The target was a bacterial acetyltransferase of the GNAT family, possibly a single domain of the full protein. Its site spanned one face of a helix, the loop following it and the neighbouring strands, where nonpolar patches and exposed backbone lay beside several arginines.

Target sequence: MGRELVIHALSRAKDLGVRRVGIGMIAQDTELKDWYRRIGFTEGETKAFPHLPFGVTFMSYDLEKGMPKSRY

The binder was an antibody Fv, starting from: VH: QVQLVQSGGGVVQPRRSLRLSCAASGFTFSDYDMHWVRQAPGKGLEWVAVIRADGGNKYYADSVKGRFTVSRDNSKNTLYLQMNSLRAEDTSVYYCARDIYPQLPGLFVEQALATWGQGTLVTVSS VL: QPVLTQPPSASGSPGQRVTISCSGSSSNIGSNDVNWYQQLPGTAPKLLIYSNGRRASGVPDRFSGSKSGTSASLAISGLQSEDEAVYYCAAQQYFPVYYVVFGGGTKLTVL

Modelled complex:
């Protein structure tokens, strides 16, 4: 799922008046973290869960700063 | 008009079971996470449980974990709380509440309890 | 068992401004938005403030909220007799969703 789907989800959240959204990912997936960072997400905590064999890194987007800029 | 109408309370003996119901109307029930919050007589609010909109993920306060089960029937627009192994300290007014935002697939949003039911009293007494 | 600390009571005279504090930790208020609920006697709680400072529908602008660090504050200006209620702060314990923690409640008396 690409940039267009993430932008659509952020747009829906902004229309609802949501201040901040979060997403979780595998802690070692640095490529995915960089991808979300380029969209405008900020890296937060990494947390371990008893049922998962990996850490989960949470990233967030602050919708008060506006929508991500186009790559054009 | 968004409404939550509760039923199923009453007086029960310790170690018995009771099921609470919360009937929703005026919104798309299947889009929203739902919560239970309780208040012991003369005391403050205590969060009890949440169930996600699709009925998949459920989270409980430690005080009720293993004894209470939250569930929902999206075809009936109804939220349930099954309370087993009841104790005197479970005596409370129980409120159901709807989250302010609909569930956004793939995203987490912070919760606020925008609409509340009228409350139903559960008294656990011998 | 609340993990957020509120004063048990507050008071003010009509027309005055009152503030109600709420203290937590880095894992709740420090990481997450604060909500405020008003509970009038004999009624269900009502959402008053969400996202730290956003007013719920129908809430007058004399109610305001703020957050700094691990603490939050509810301010009520132009105090009126109908503001006499118990006020609860709340926040998630961890982001994303795990569970909600409430403060112990502050009973506001209008003198």
């Amino acid at each position: 799922m690409g940039r267009e789907l993430v932008i659509h989800a952020l747009s829906r959240a902004k229309d609802l008046g949501v201040r901040r959204v979060g997403i979780g990912m595998i802690a070692q997936d640095t490529e995915l973290k960089d991808w979300y960072r380029r969209i405008g997400f900020t890296e937060g905590e990494t947390k371990a869960f008893p049922h998962l064999p990996f850490g989960v890194t949470f990233m967030s987007y602050d919708l008060e700063k506006g929508m991500p800029k186009s790559r054009y | 008009q968004v409404q939550l109408v509760q039923s199923g309370g009453g007086v029960v003996q310790p170690r018995r079971s009771l099921r609470l119901s919360c009937a929703a109307s005026g919104f798309t029930f299947s889009d929203y996470d739902m919560h239970w919050v309780r208040q012991a007589p003369g005391k403050g609010l205590e969060w009890v449980a949440v169930i996600r909109a699709d009925g998949g993920n459920k989270y409980y306060a430690d005080s009720v974990k293993g004894r209470f089960t939250v569930s929902r029937d999206n075809s009936k627009n109804t939220l349930y709380l099954q309370m087993n192994s009841l104790r005197a300290e479970d005596t409370s007014v129980y409120y159901c509440a709807r989250d302010i935002y609909p569930q956004l697939p793939g995203l987490f949003v912070e919760q606020a309890l925008a609409t509340w039911g009228q409350g139903t009293l559960v008294t656990v007494s011998s | 068992q609340p993990v957020l600390t509120q004063p048990p009571s507050a008071s003010g005279s009509p027309g005055q401004r009152v503030t109600i504090s709420c203290s937590g930790s880095s894992s709740n208020i420090g990481s997450n938005d604060v909500n405020w609920y008003q509970q009038l006697p004999g009624t269900a709680p009502k959402l008053l403030i969400y996202s730290n400072g956003r007013r719920a529908s129908g809430v007058p602008d004399r109610f305001s909220g703020s957050k700094s660090g691990t603490s939050a504050s509810l301010a009520i200006s132009g105090l009126q007799s109908e503001d006499e209620a118990v006020y609860y702060c709340a926040a998630q314990q961890y982001f994303p969703v795990y569970y909600v923690v409430f403060g112990g409640g502050t009973k506001l008396t209008v003198l």

Binding changes were judged from computed structures, and neither the structures nor the outcomes were measured in a lab. Numbering runs sequentially along each chain. Antibody residues are marked VH or VL, and all others are the target's.

In the starting design, which served as the first lead, CDR-H3 lay along the target from A9 to G22, with CDR-L3 alongside on the strands. VH E110 and VL D33 paired with the target's arginines.

The first candidate, VH L104->Y / VH P105->G / VL R54->F, was predicted to be highly unfavorable. VH L104 had rested on R12, A13 and L16 of the target helix, with VH P105 just grazing R12. VL R54 had formed a hydrogen bond to the G17 backbone and a salt bridge with E64, neither of which a phenylalanine side chain can make. No reliable pose emerged, so the loss could not be assigned to any one mutation.

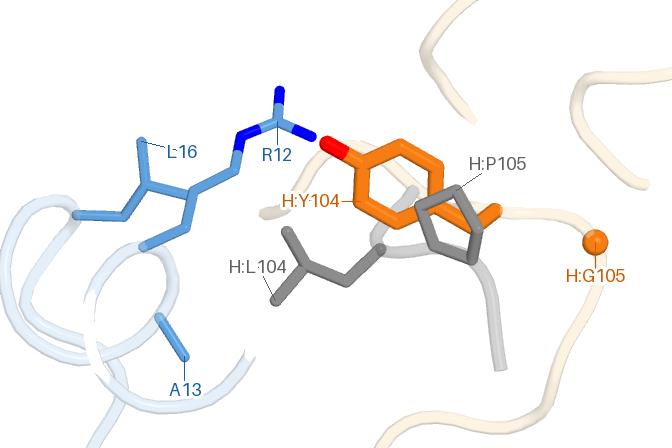
VH L104->Y / VH P105->G overlaid on the earlier pose near target R12, A13 and L16, with old side chains in gray, new ones in orange and target residues in blue. Here and below, any dashes link polar atoms that lie close in one sampled model; the description keeps to bonds found in a majority of the models.

Predicted binding after VH Y101->S / VH E110->M / VL Y94->Q was far weaker. VH Y101 had covered target L16, G17 and V18 and hydrogen-bonded to the G17 backbone, while VH E110 had formed salt bridges with R19 and R20. VL Y94 had only brushed K47. The candidate could not be placed with confidence, plausibly because it gave up aromatic surface and a complementary charge together.

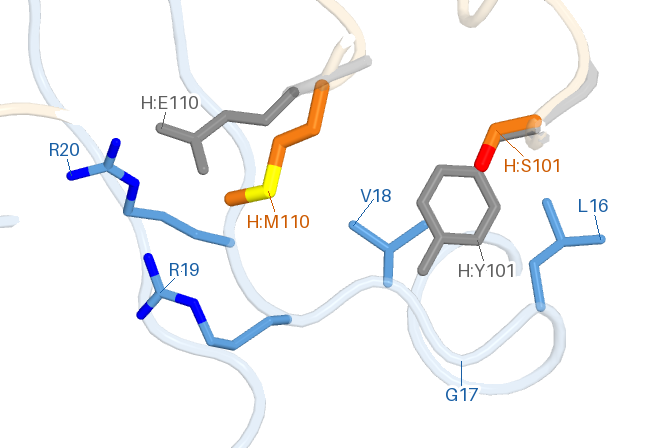
VH Y101->S / VH E110->M overlaid on the earlier pose beside target L16 through R20.

VL S31->W / VL R54->N / VL Y98->F lowered computed binding. The tryptophan in CDR-L1 kept its backbone hydrogen bond to target R20 and added packing on G44 and F58. However, the shorter asparagine lost VL R54's links to G17 and E64, and VH E110 lost its salt bridge with R20. VL 98 had no steady contact in either form. The added packing apparently did not repay the polar losses.

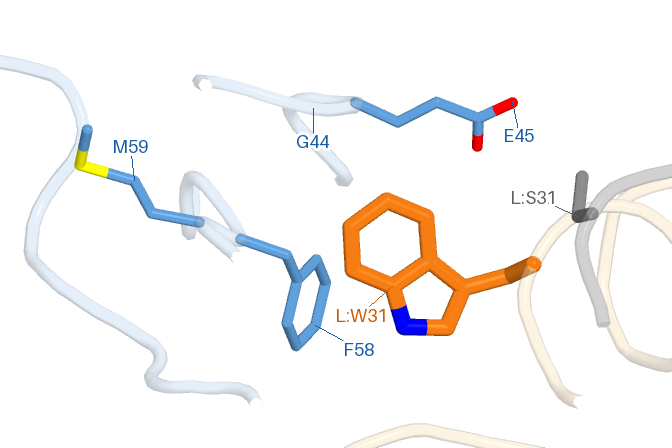
VL S31->W near target G44, E45, F58 and M59.

In the model, VH F108->I appeared to leave the antibody better at binding the target. This CDR-H3 residue kept its backbone-to-backbone hydrogen bond and packing with target G22, and now also reached I23 and F58. A compact, branched side chain probably fitted that surface better than a flat ring, and isoleucine suits an extended backbone.

The gain came despite losing the salt bridges from VH E110 to R20 and from VL D33 to R19, along with the VL S31 hydrogen bond. VH E110 picked up contacts with V18 and the R19 backbone, and VL R54 moved close to the like-charged R19. This candidate became the current lead.

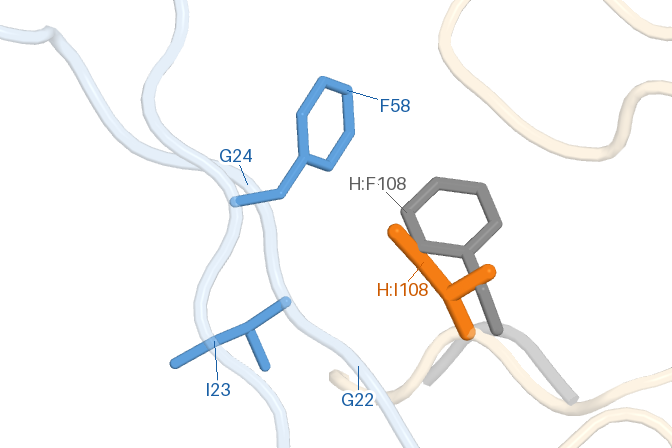
VH F108->I with target G22, I23, G24 and F58.

Once VH I108->G was in the sequence, expected affinity was far lower. The packing and the hydrogen bond to target G22 both disappeared, leaving only a faint touch on I23 in a different pose. Glycine can make the same backbone bond in principle, so the side chain had probably helped hold the backbone in place.

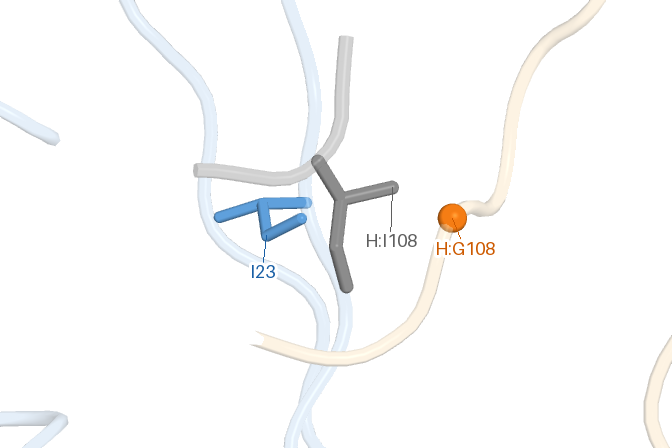
VH I108->G near target I23, with the old binder laid onto the new pose.

For VH Y101->G / VH L107->D / VL S51->Y, the prediction was strongly unfavorable. In the current lead, VH Y101 lay on target L16 and V18, VH L107 sat against A9 and V21, and VL S51 was at the edge of R19. No dependable pose was found. Removing a ring and putting a charge on a nonpolar patch were both likely costs, though their effects were not separated.

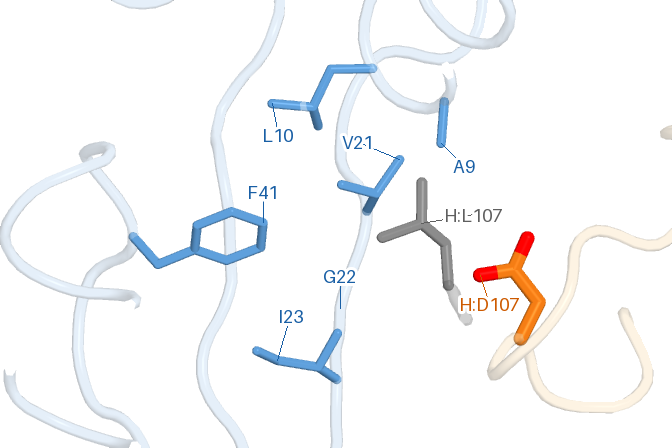
VH L107->D overlaid on the earlier pose among target A9, L10, V21, I23 and F41.

Modelled binding after VH L104->Y / VH P105->A / VL P96->G was much weaker. The tyrosine still met target R12 and L16 but lost A13, and the alanine lost the proline's light touch on A9. VL P96 had packed against F49, whereas glycine only skimmed F58. The pose shifted, and the return of salt bridges to R19 and R20 did not rescue it. Replacing both prolines may have loosened the loops, or the tyrosine may have fitted the helix poorly.

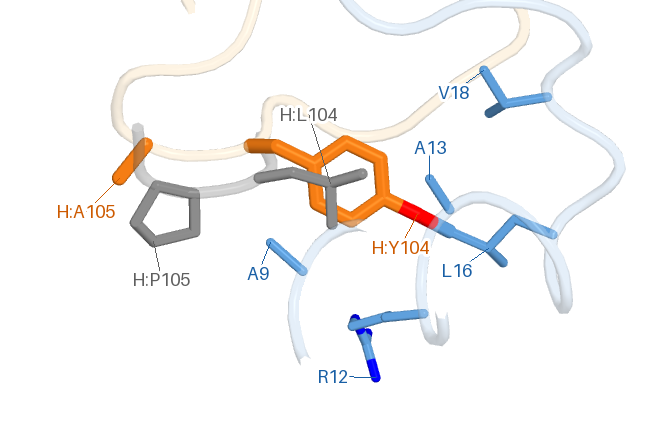
VH L104->Y / VH P105->A near target A9, R12, A13, L16 and V18.

VL Y94->F kept predicted binding about steady. Neither ring made lasting contact with the target from this CDR-L3 position, so removing the hydroxyl probably had little to disturb. VH E110 lost its packing on V18 at no evident cost, and the current lead was retained.

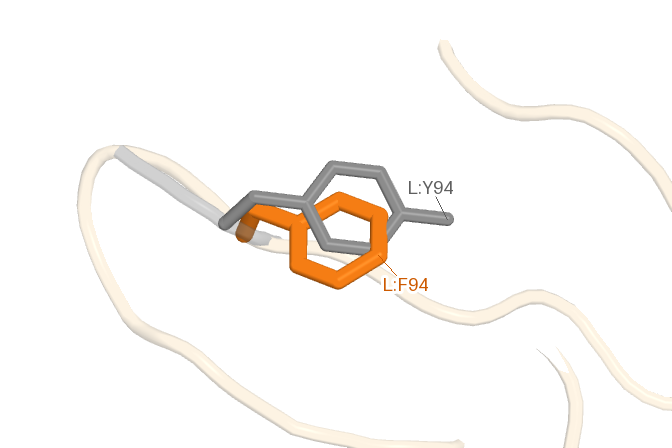
VL Y94->F, with no target residue near enough to be drawn.

In the model, VL Q93->R left the antibody about equally able to bind. The glutamine had no steady contact, and the arginine only brought a positive charge near target K47. Such long, flexible side chains may tolerate each other at the edge of an interface. The mutation was not kept.

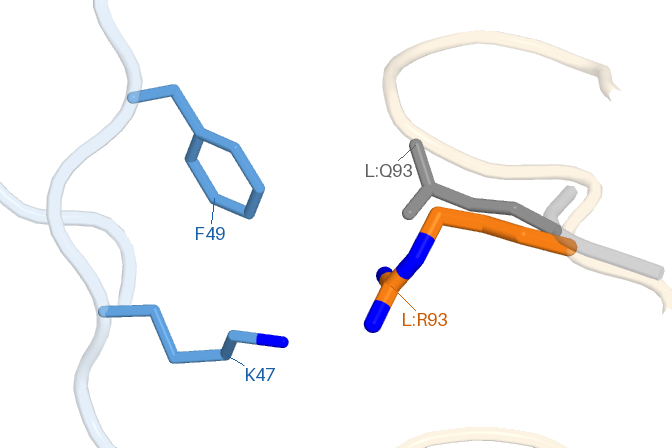
VL Q93->R near target K47 and F49.

With VH D31->K in the sequence, expected affinity was essentially unchanged. This CDR-H1 mutation replaced a salt bridge to target R12 with a like-charge pairing, which would ordinarily suggest a loss. The contacts did not explain the tolerance, although salt bridges exposed to water often contribute little. The current lead stood.

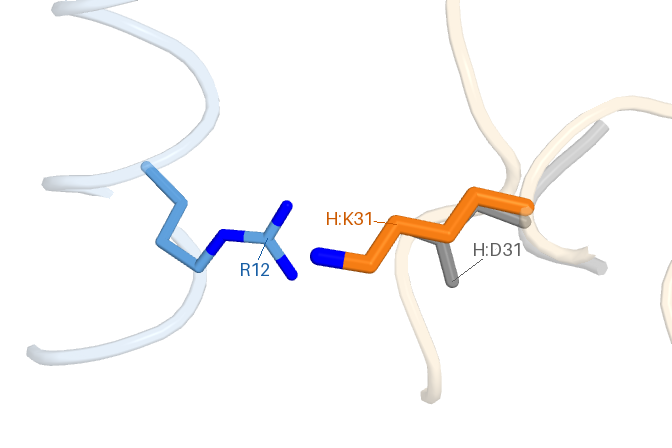
VH D31->K beside target R12.

VH Q103->S / VH I108->F / VL R54->F was computed to be very unfavorable. The restored phenylalanine at VH 108 held target G22 and I23 but not F58. VL F54 still leaned on R19 without the arginine's hydrogen bond to G17, and the serine lost a marginal touch on R12. The pose also shifted. Undoing the earlier isoleucine gain probably contributed, but its share could not be determined.

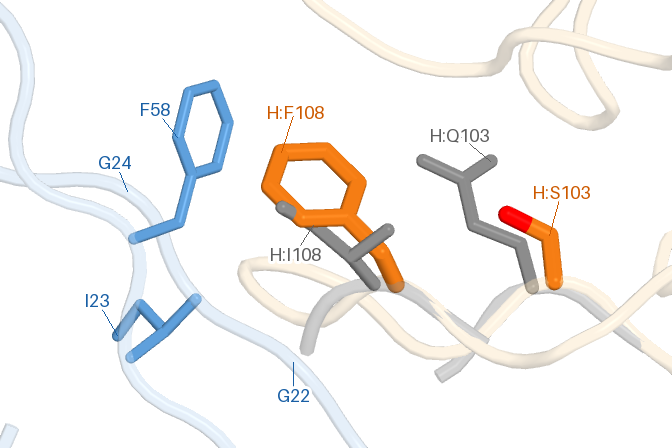
VH I108->F / VH Q103->S, shown with target G22, I23, G24 and F58.

Binding after VH G106->V / VL R54->Y / VL V97->I was predicted to be far weaker, and no trustworthy pose resulted. VH G106 had just touched target G22 and I23, where valine might crowd the strand or restrict the turn of CDR-H3. VL R54 had supplied the hydrogen bond to G17 and packing on R19, while VL V97 had no steady contact. Either of the first two mutations could plausibly have done the damage.

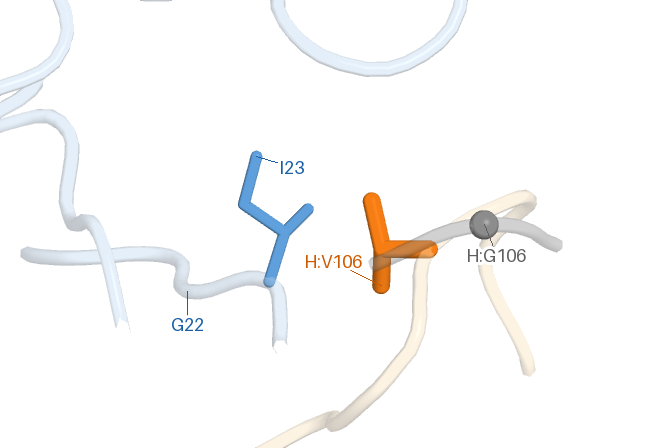
VH G106->V overlaid on the earlier pose next to target G22 and I23.

VL F95->S sharply lowered modelled binding. In the current lead, this CDR-L3 ring packed against target V56 and F58. A small, polar serine could hardly cover that surface, and the complex no longer had a well-defined pose. As a single mutation, it pointed to VL F95 as a hydrophobic anchor.

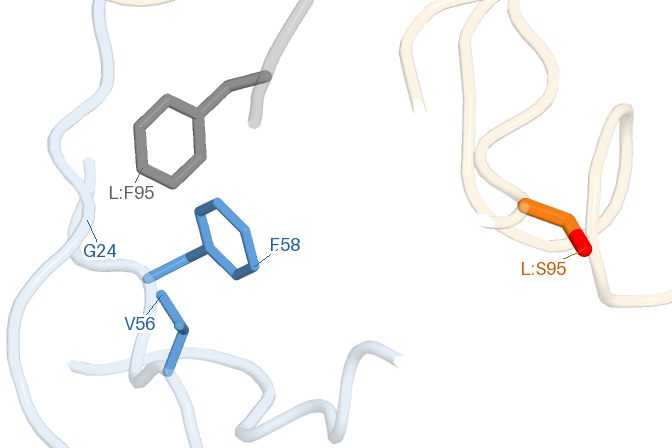
VL F95->S overlaid on the earlier pose near target G24, V56 and F58.

In the model, VH P102->D appeared to leave the antibody much worse at binding. The proline had rested on target L16, and the candidate could not be positioned reliably. Aspartate removed the ring's constraint on the backbone and would have put a charge beside a leucine, either of which could be costly.

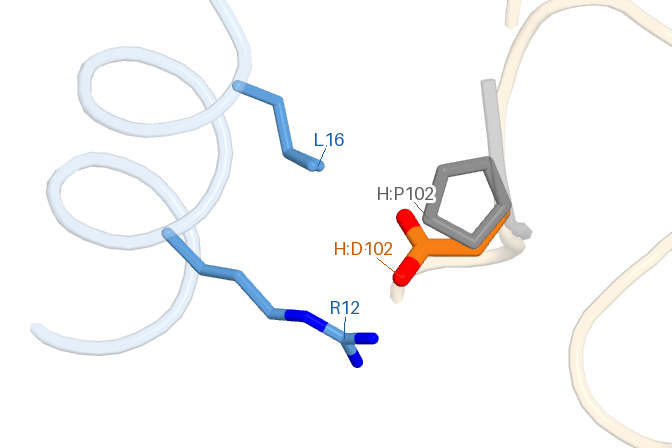
VH P102->D overlaid on the earlier pose near target R12 and L16.

Once VH P102->G was in place, expected affinity was lower, though less drastically than with aspartate. The position lost its contact with target L16, while VH Y101 gained packing on G17 and VH E110 lost it on V18. Together, these substitutions suggested that proline's packing or rigidity mattered, and that a negative charge here added a further penalty.

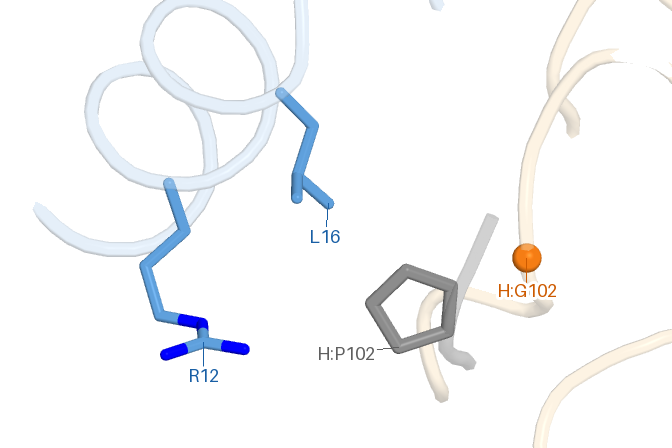
VH P102->G near target R12 and L16.

The predicted effect of VH Y101->L was strongly unfavorable. The tyrosine had lain over target L16 and V18, and leucine yielded no convincing pose despite being hydrophobic itself. Nonpolar character was apparently not enough. The position may have needed the broad ring, the hydroxyl that could reach the target backbone, or both.

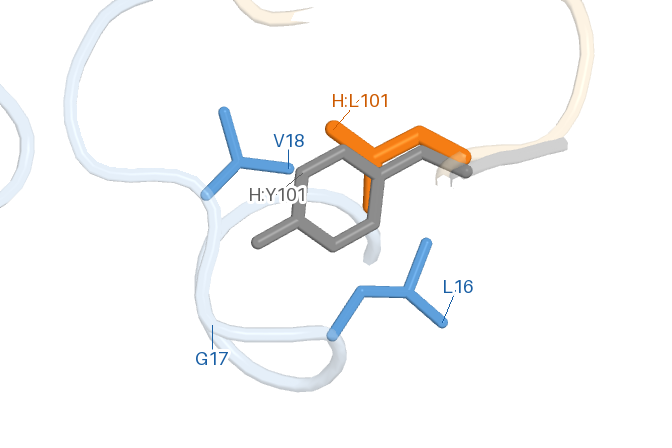
VH Y101->L overlaid on the earlier pose beside target L16, G17 and V18.

Computed binding after VL Q93->R / VL Y94->F / VL V97->P was stronger. None of these CDR-L3 positions had made steady contact in the current lead. In a shifted pose, VL R93 formed a salt bridge with target E45 while lying near K47, VL F94 packed on R20, V21 and G22, and VL P97 rested on K47. VH E110 gained a hydrogen bond to the R20 backbone, although VH Y101 lost contact with L16 and VH L104 with R12.

The arginine and phenylalanine had each been neutral alone. Proline may have reshaped the loop so that they could reach the target, but it was never tested alone, so the credit belonged to the combination. This candidate became the current lead.

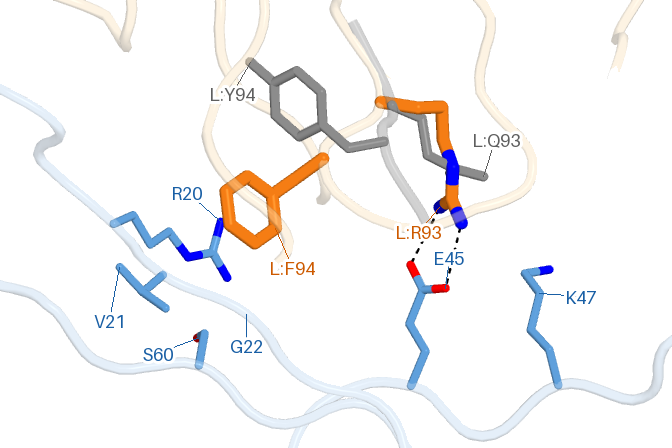
VL Y94->F / VL Q93->R near target R20, V21, G22, E45 and K47, with the old binder laid onto the new pose.

The best design overall carried VH F108->I / VL Q93->R / VL Y94->F / VL V97->P. It had a confidently modelled interface and was predicted to bind far better than the starting antibody.

Final sequence: VH: QVQLVQSGGGVVQPRRSLRLSCAASGFTFSDYDMHWVRQAPGKGLEWVAVIRADGGNKYYADSVKGRFTVSRDNSKNTLYLQMNSLRAEDTSVYYCARDIYPQLPGLIVEQALATWGQGTLVTVSS VL: QPVLTQPPSASGSPGQRVTISCSGSSSNIGSNDVNWYQQLPGTAPKLLIYSNGRRASGVPDRFSGSKSGTSASLAISGLQSEDEAVYYCAAQRFFPPYYVVFGGGTKLTVL

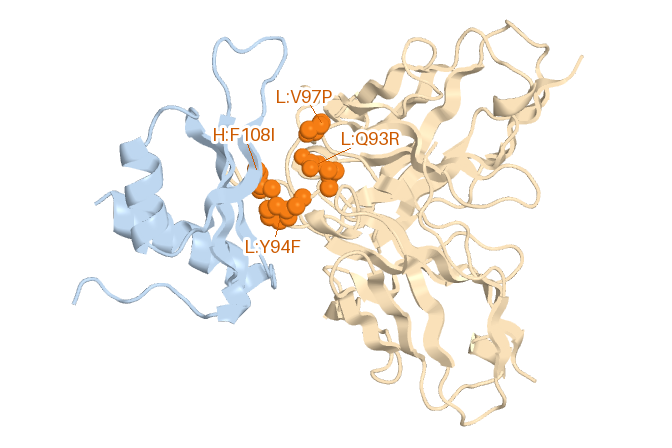
The whole final complex, with the target in pale blue, the antibody in pale orange and side chains that differ from the start as orange spheres.

For this target, the predictions favored a closely fitted, largely nonpolar CDR-H3. Single mutations supported tyrosine at VH 101 on the target's G17 and V18, proline at VH 102 against L16, and isoleucine at VH 108, pairing with the G22 backbone and packing on I23 and F58. Leucines at VH 104 and 107 covered the helix and V21, though they were only changed alongside other residues.

In CDR-L3, the predictions favored an aromatic anchor at VL 95 against target F58, with VL P96 beside it and VL R93, F94 and P97 introduced together. Around the target's G17 to R20, the preferred design kept VH E110, VL D33 and VL R54. Every candidate that replaced VL R54 fared worse, although each carried other mutations too.

The changes to avoid, by these predictions, were shrinking the side chains at VH 101, VH 108 or VL 95, and replacing VH P102, especially with an acid. Salt bridges alone were a poor guide to predicted affinity, which more often followed nonpolar fit and hydrogen bonds to the target's backbone.